The target was the flagellar biosynthesis protein FlgA from Micromonospora, possibly a single domain of it.

Target sequence: MTGPAADAGQEDAPGAERDAVPPLPAGTVGVPVRLAEPAALAVLRPGLRVDLLVAPAGGRPGETSLLAGRALVLDVVGAGATDGSGAVYLALRPDQAQRVVGQPDGSRFAVVVRE

Starting nanobody, numbered sequentially along the chain: QVQLVESGGGLVQAGGSLRLSCAASGNIPKIYVVGWYRQTPGSQRELVATILIDTDSDAGNTNYVDSVKGRFTISGDNAKNTVYLQMSSLKPEDTAVYYCNLLQVDRAKFEPYLYWGQGTQVTVSS

Modelled complex:
Amino acid sequence: MTGPAADAGQEDAPGAERDAVPPLPAGTVGVPVRLAEPAALAVLRPGLRVDLLVAPAGGRPGETSLLAGRALVLDVVGAGATDGSGAVYLALRPDQAQRVVGQPDGSRFAVVVRE
Amino acid sequence: QVQLVESGGGLVQAGGSLRLSCAASGNIPKIYVVGWYRQTPGSQRELVATILIDTDSDAGNTNYVDSVKGRFTISGDNAKNTVYLQMSSLKPEDTAVYYCNLLQVDRAKFEPYLYWGQGTQVTVSS
């Protein structure tokens, strides 16, 4: 048993419960994003890189645009919540954050896992 | 509650300069993003420049759209809770109503934490 494992660790401790939220990259902010399909949160975990896509409210079905490429997943909150309250927290540049929060009400967000 | 007031717009000849101000008042967050947008009649607002403000450190991460890089500079003055857009080498196509907004990212919610100013007109004559 090495390092902090003397405090809590054994073979099951180095897994998911030991993974820290990645540090926020310099020049980015953490933005919570609710996905159009909340079940997609189940495949996300901190450290993944995702493309963030949006279908703006009032747009044609199937029309999407890329808001952020290879955004770092900082955290996933409420995955599995039955009330749809879950969100993925993404590290976004300030301009990307502005474009996300500036979308019309009712816009639908999705992510595509990269890597 | 945050209120934003833009000022500094006006009429200027091509090649000229203007400095816009976005003054924030009320309960100003410690970490926030200011965006400058512009809008011409019949079009949607377009983002022009952004700055990340952290009132406890040297913030200043900035970004610009390509059409204004090298001509516009966004900056902040934390003592005055004011963000500036210095516009130089102005062109007729820069004519628009300019708006600032403030995004509170440390408590981000899409509604009540995105605040808009009323806008200031910039007109660049050829």

All structures and changes in binding described here were predicted by computation, and none was checked by measurement.

The first design combined G35F, L103I and F110Y, and was predicted to leave the nanobody far less able to bind. No reliable pose emerged. In the starting binder, G35 of CDR1 lay just within reach of the target's helical residue Q98, while in CDR3, L103 rested on target A97 and V101 and F110 grazed target P32. A ring in place of glycine may have crowded the helix, although the three mutations could not be judged separately.

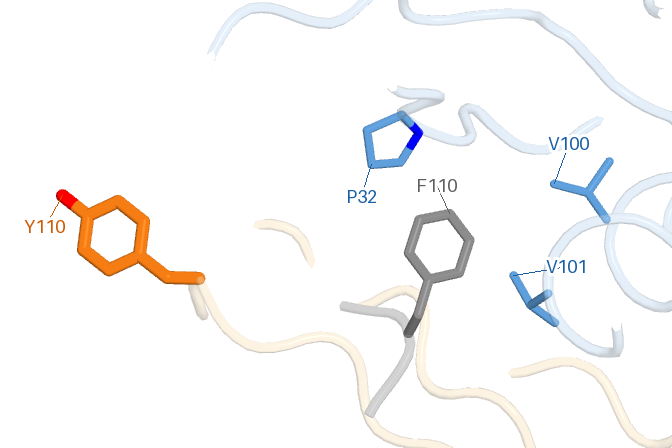
F110Y overlaid on the earlier pose near target P32, V100 and V101, with the old side chain gray, the new one orange and target residues blue. Only one of the repeated predictions is pictured each time, with dashes for its possible hydrogen bonds; the description keeps to bonds found in a majority of the models.

I53V shortened a CDR2 side chain by one carbon, and the predicted comparison with the starting binder favored the variant. Neither isoleucine nor valine kept a steady hold on the target, and the neighboring binder residue L52 lost its contact with target V29, so the contacts did not explain the gain. This design became the current lead.

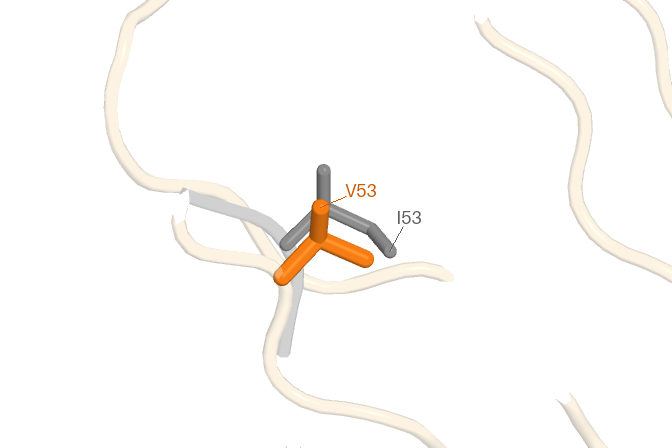
I53V, with no target residue near enough to be drawn.

With D58N and R107Y, the binder was expected to bind less tightly than the current lead. Position 58 in CDR2 had no lasting target contact as either acid or amide. In CDR3, R107 had only brushed Y89 on a target strand, whereas tyrosine packed against it. Such pairing of aromatic rings is often favorable, which left the loss unexplained. The pair was dropped.

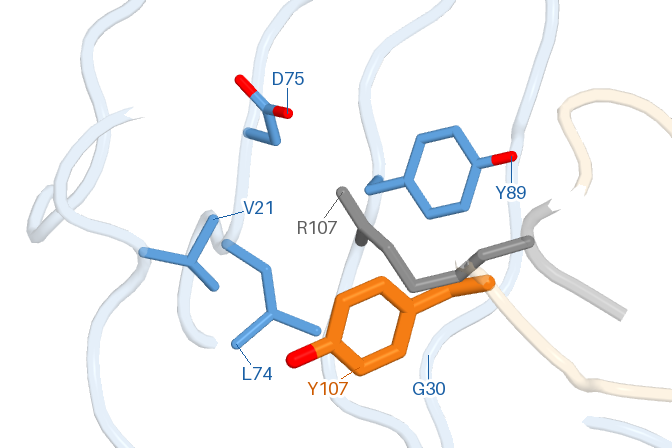
R107Y among target V21, L74, D75 and Y89.

With G35P, R107H and L114G in place, modelled binding was far weaker than for the current lead, and the complex could not be placed with confidence. Glycine removed the CDR3 leucine that had covered target V101, and histidine replaced the arginine at the edge of target Y89. Proline, introduced near target Q98, lacks a backbone NH and may have disturbed the nanobody's own strand. Any of these could have contributed.

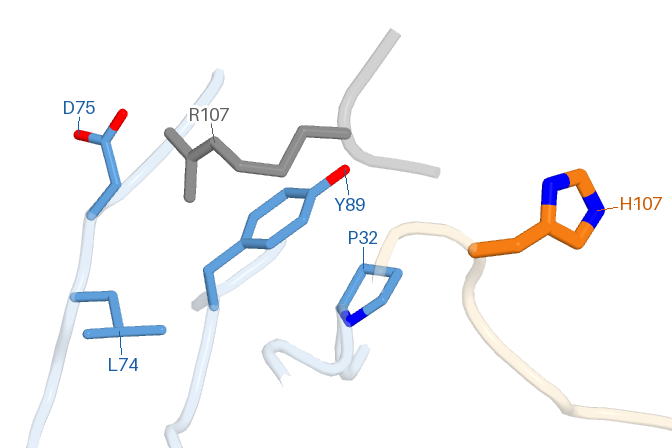
R107H overlaid on the earlier pose near target P32, L74, D75 and Y89.

The L103T and F110P variant was thought to be far less able to bind, and it too lacked a dependable pose. In the current lead, L103 lay against target A97 and V101, and F110 against target V77. Threonine is shorter and more polar than leucine, and proline trades an aromatic ring for a constrained backbone, so both mutations plausibly took nonpolar surface away from these contacts.

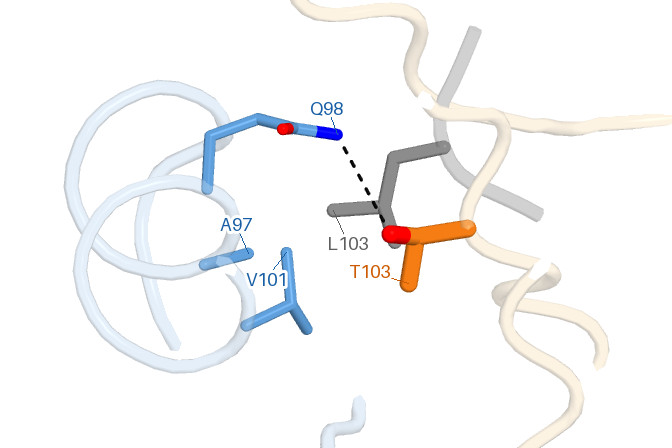
L103T beside target A97, Q98 and V101.

K30S, R107Y and L114N were compared together with the current lead, and the predicted advantage went to the variant by a wide margin. Position 30 in CDR1 had no steady target contact before or after. Y107 again packed against target Y89, and N114 kept the contact that leucine had made with target V101. Elsewhere in the binder, V33 and N101 gained backbone hydrogen bonds to target Q98, and N101 also packed against it.

A better seating around this glutamine, whose amide can both donate and accept hydrogen bonds, may have underlain the gain. Since R107Y had also appeared in a losing design, the tyrosine alone could not be credited. All three mutations were carried forward in the new lead.

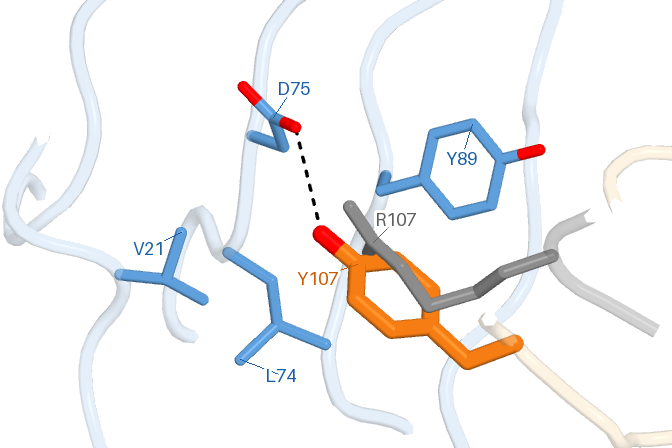
R107Y with target V21, L74, D75 and Y89.

With Y107F and F110S, the binder was expected to bind far less tightly. Both original CDR3 rings had leaned on target Y89 in the current lead. After one lost its hydroxyl and the other gave way to serine, neither position held a steady contact, and the pose shifted. The two rings may have jointly anchored the loop, but the importance of the hydroxyl itself remained open.

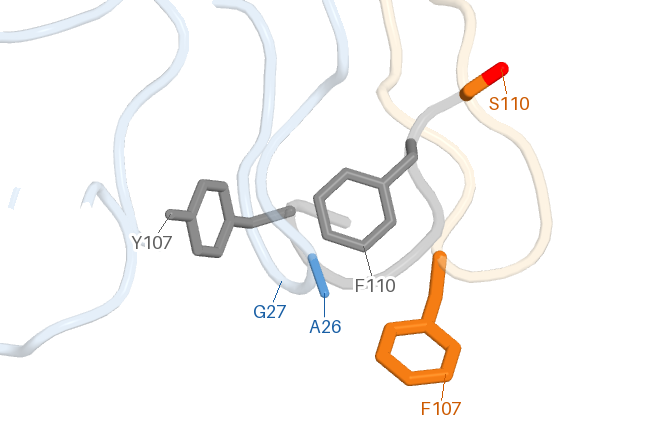
Y107F and F110S near target A26 and G27, with the earlier binder overlaid on the variant's pose.

With T50I and L103F in place, computed binding was far weaker than for the current lead, and the nanobody sat differently. T50 in CDR2 had lain against target D95 and Q98, but isoleucine met target P32 and V101. Position 103 left target A97 and V101 for L74, D75 and Y89. The larger side chains probably fitted poorly against the helix, and the contacts they found elsewhere did not compensate.

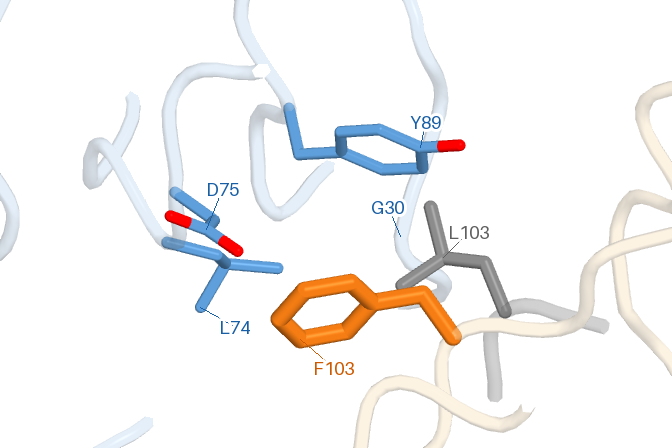
L103F near target G30, L74, D75 and Y89, with the earlier binder overlaid on the variant's pose.

D58N, now tried alone, was predicted to leave the nanobody about as able to bind as before. Neither side chain engaged the target steadily, so the charge at this CDR2 position appeared to matter little in this background. The current lead kept its aspartate.

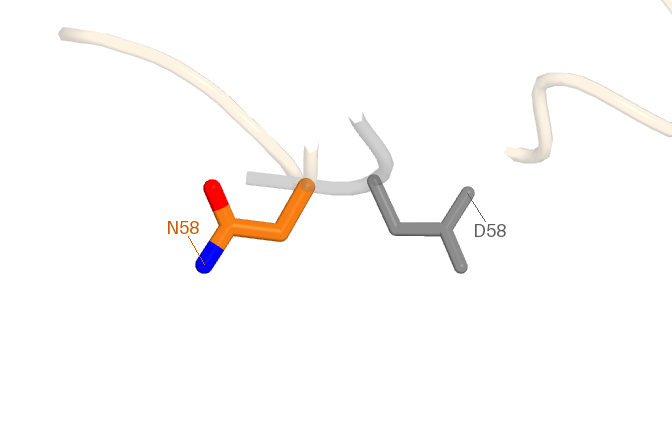
D58N, with no target residue close enough to appear.

Set against the current lead, V33Y with V34L was at a large predicted disadvantage and gave no trustworthy pose. The binder's V33 had nestled against target V29, P94 and Q98 while its backbone hydrogen-bonded to Q98, whereas V34 had only skimmed that glutamine. A tyrosine in so enclosed a place may have pushed the backbone away from its partner, though the second CDR1 mutation could have shared the blame.

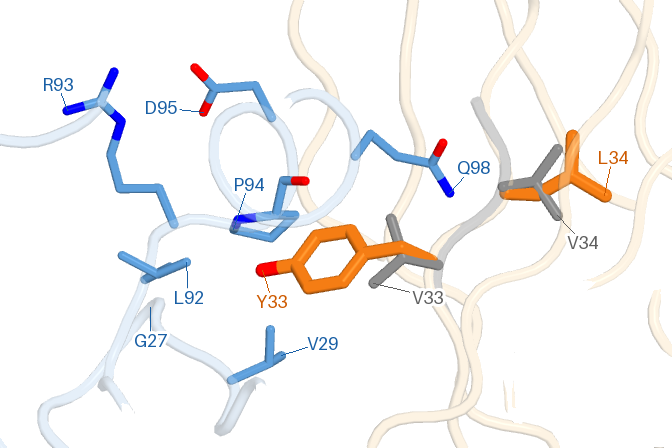
V33Y and V34L overlaid on the earlier pose near target V29, P94, D95 and Q98.

With T50Y alone, the binder was expected to bind far less tightly, and no convincing complex was found. Here the loss could be assigned to one mutation. The small, polar threonine had fitted against target D95 and Q98, where there was probably no room for an aromatic ring. The earlier result with isoleucine was consistent with a tight limit on size.

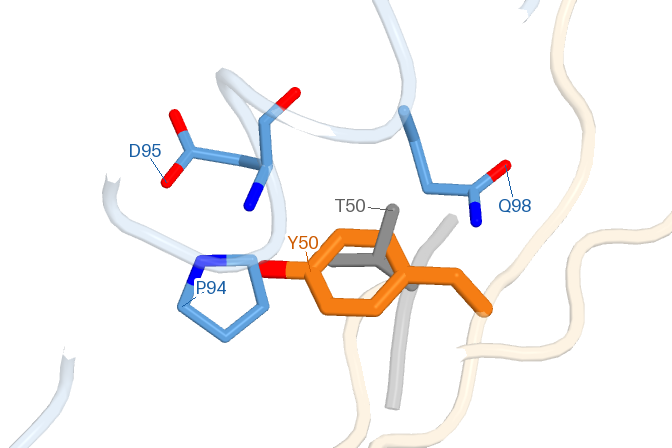
T50Y beside target P94, D95 and Q98.

With V33M and L103Q in place, predicted binding fell far below that of the current lead, and the pose was uncertain. Methionine put a longer, flexible chain where valine had fitted among target V29, P94 and Q98. Glutamine brought a polar amide to the nonpolar patch of target A97 and V101. Either could have unsettled the grip on the helix.

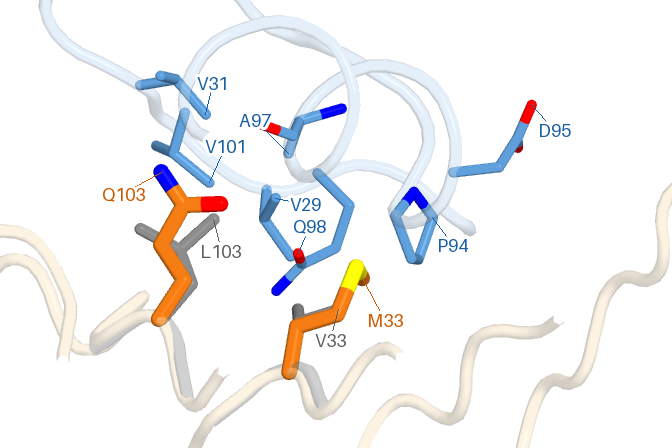
V33M and L103Q overlaid on the earlier pose near target V29, P94, A97, Q98 and V101.

The G35L, L103F and Y107R variant was thought to be far less able to bind, and it adopted another pose. L35 reached target V101, where glycine had lain near Q98, and F103 touched target P32 and V101 but no longer A97. R107 gave up the tyrosine's contact with target Y89, instead packing on target L74 and hydrogen-bonding to the backbone of target P22. Added bulk at positions 35 and 103 may have displaced the binder from the helix.

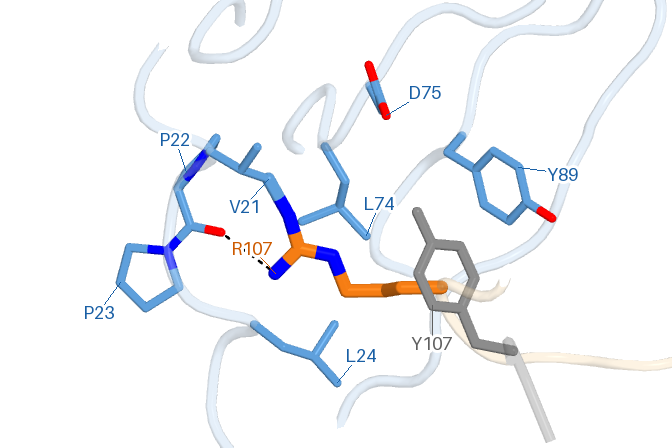
Y107R near target P22, L74, D75 and Y89.

When L52F, N101D and F110L were weighed against the current lead, the prediction strongly favored the lead, and the variant had no well-defined pose. The binder's L52 had rested on target P94, and F110 on target Y89. N101 in CDR3 had packed against target Q98 and hydrogen-bonded to it through both side chain and backbone. Aspartate lacks the amide donor and would bring a charge into this close fit, a plausible cost, although the other mutations also altered packing residues.

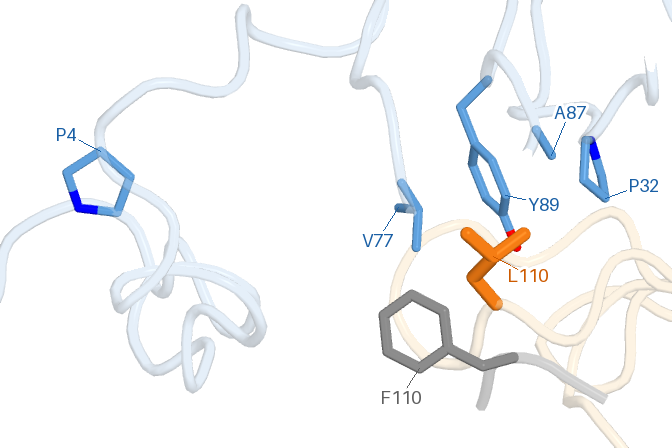
F110L near target P32, V77, A87 and Y89.

With G35N and L52F, the binder was expected to bind far less tightly, again without a reliable pose. Asparagine added a side chain close to target Q98, and phenylalanine enlarged the CDR2 residue lying on target P94. Aromatic, cyclic, aliphatic and polar replacements of G35 had now all accompanied large predicted losses. This suggested a need for empty space there, though none had been tried alone.

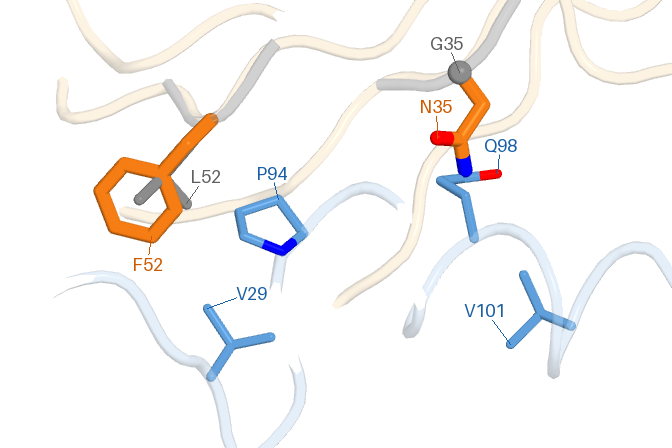
L52F and G35N overlaid on the earlier pose near target V29, P94, Q98 and V101.

With A108M and Y113E in place, modelled binding was stronger than for the current lead. The mutated CDR3 residues did little directly: M108 just reached target Y89, where alanine had made no steady contact, and E113 lost the tyrosine's glancing touch on target P32. Their neighbors did more, as the backbone of D106 hydrogen-bonded to target Y89, Y107 packed on target D75, and E111 met target R34. The pair may have helped the loop settle onto the target's strands, and both were kept in the new lead.

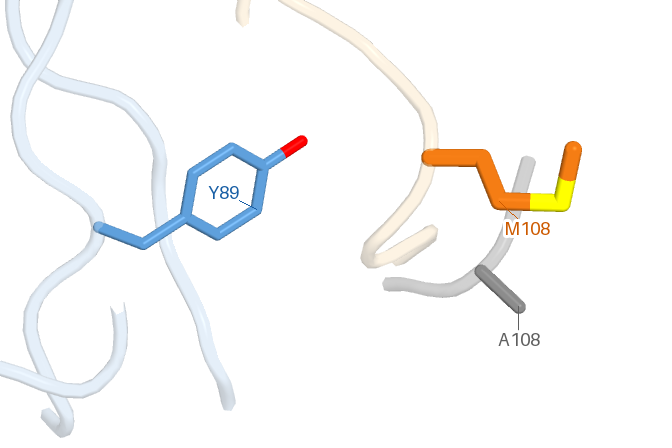
A108M beside target Y89.

The T50Y and Y107W variant was predicted to be far less able to bind, and its position on the target was unresolved. T50 had lain against target D95 and Q98. Y107 had packed among target V21, D75 and Y89, with a backbone hydrogen bond to Y89. Because T50Y had already caused a large predicted loss by itself, little could be concluded about tryptophan, and neither mutation was kept.

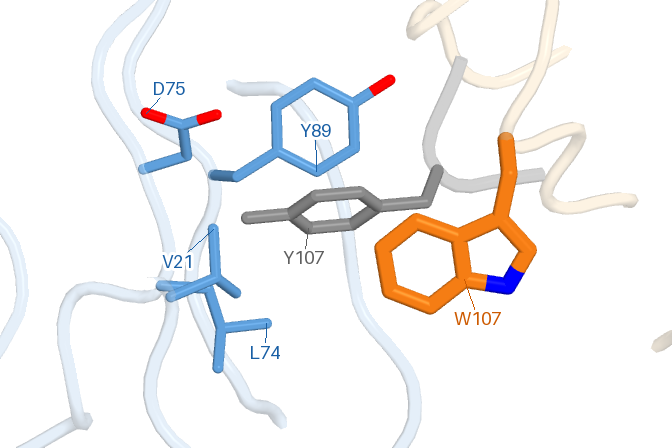
Y107W overlaid on the earlier pose near target V21, L74, D75 and Y89.

The best design overall carried K30S, I53V, R107Y, A108M, Y113E and L114N. It was predicted to bind far better than the starting nanobody, with a confidently modelled interface.

Final sequence: QVQLVESGGGLVQAGGSLRLSCAASGNIPSIYVVGWYRQTPGSQRELVATILVDTDSDAGNTNYVDSVKGRFTISGDNAKNTVYLQMSSLKPEDTAVYYCNLLQVDYMKFEPENYWGQGTQVTVSS

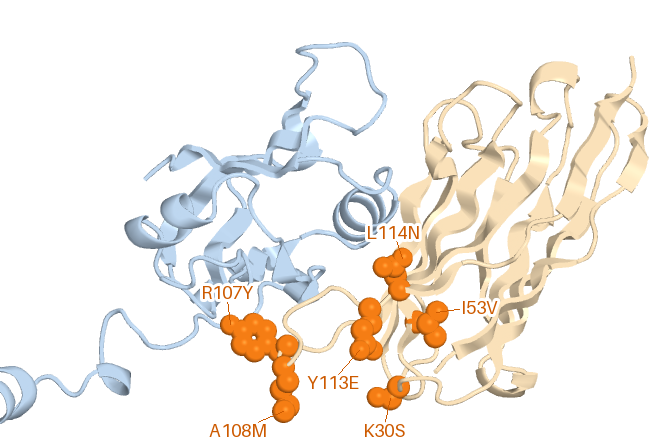
The final complex, with the target pale blue, the binder pale orange and side chains that differ from the start shown as orange spheres.

The predictions favored a close fit to the target helix from P94 to G102, centered on Q98. That glutamine was hydrogen-bonded by the binder's V33 backbone, the framework residue Y37 and the amide-bearing N101. Around it, the favored binder residues were small T50 against target D95 and Q98, compact V33 and aliphatic L52 against target V29 and P94, and L103 on target A97 and V101, with glycine retained at position 35. Framework residues L47, N63 and W116 completed the contact with the helix, and binder position 114 touched target V101 as either leucine or asparagine.

On the neighboring surface, the predictions favored a CDR3 that kept its aromatic residues, with Y107 against target V21, D75 and Y89, and F110 against target V77. The backbones of binder residues 106, 107 and 109 hydrogen-bonded to target Y89, and acidic E111 formed a salt bridge with target R34.

The clearest thing to avoid was a large ring at binder position 50. Designs that enlarged positions 33, 35 or 52, or replaced N101, L103 or F110, also fared badly, although always with other mutations present. The predicted gains came in designs that left these residues intact and changed the loops around them.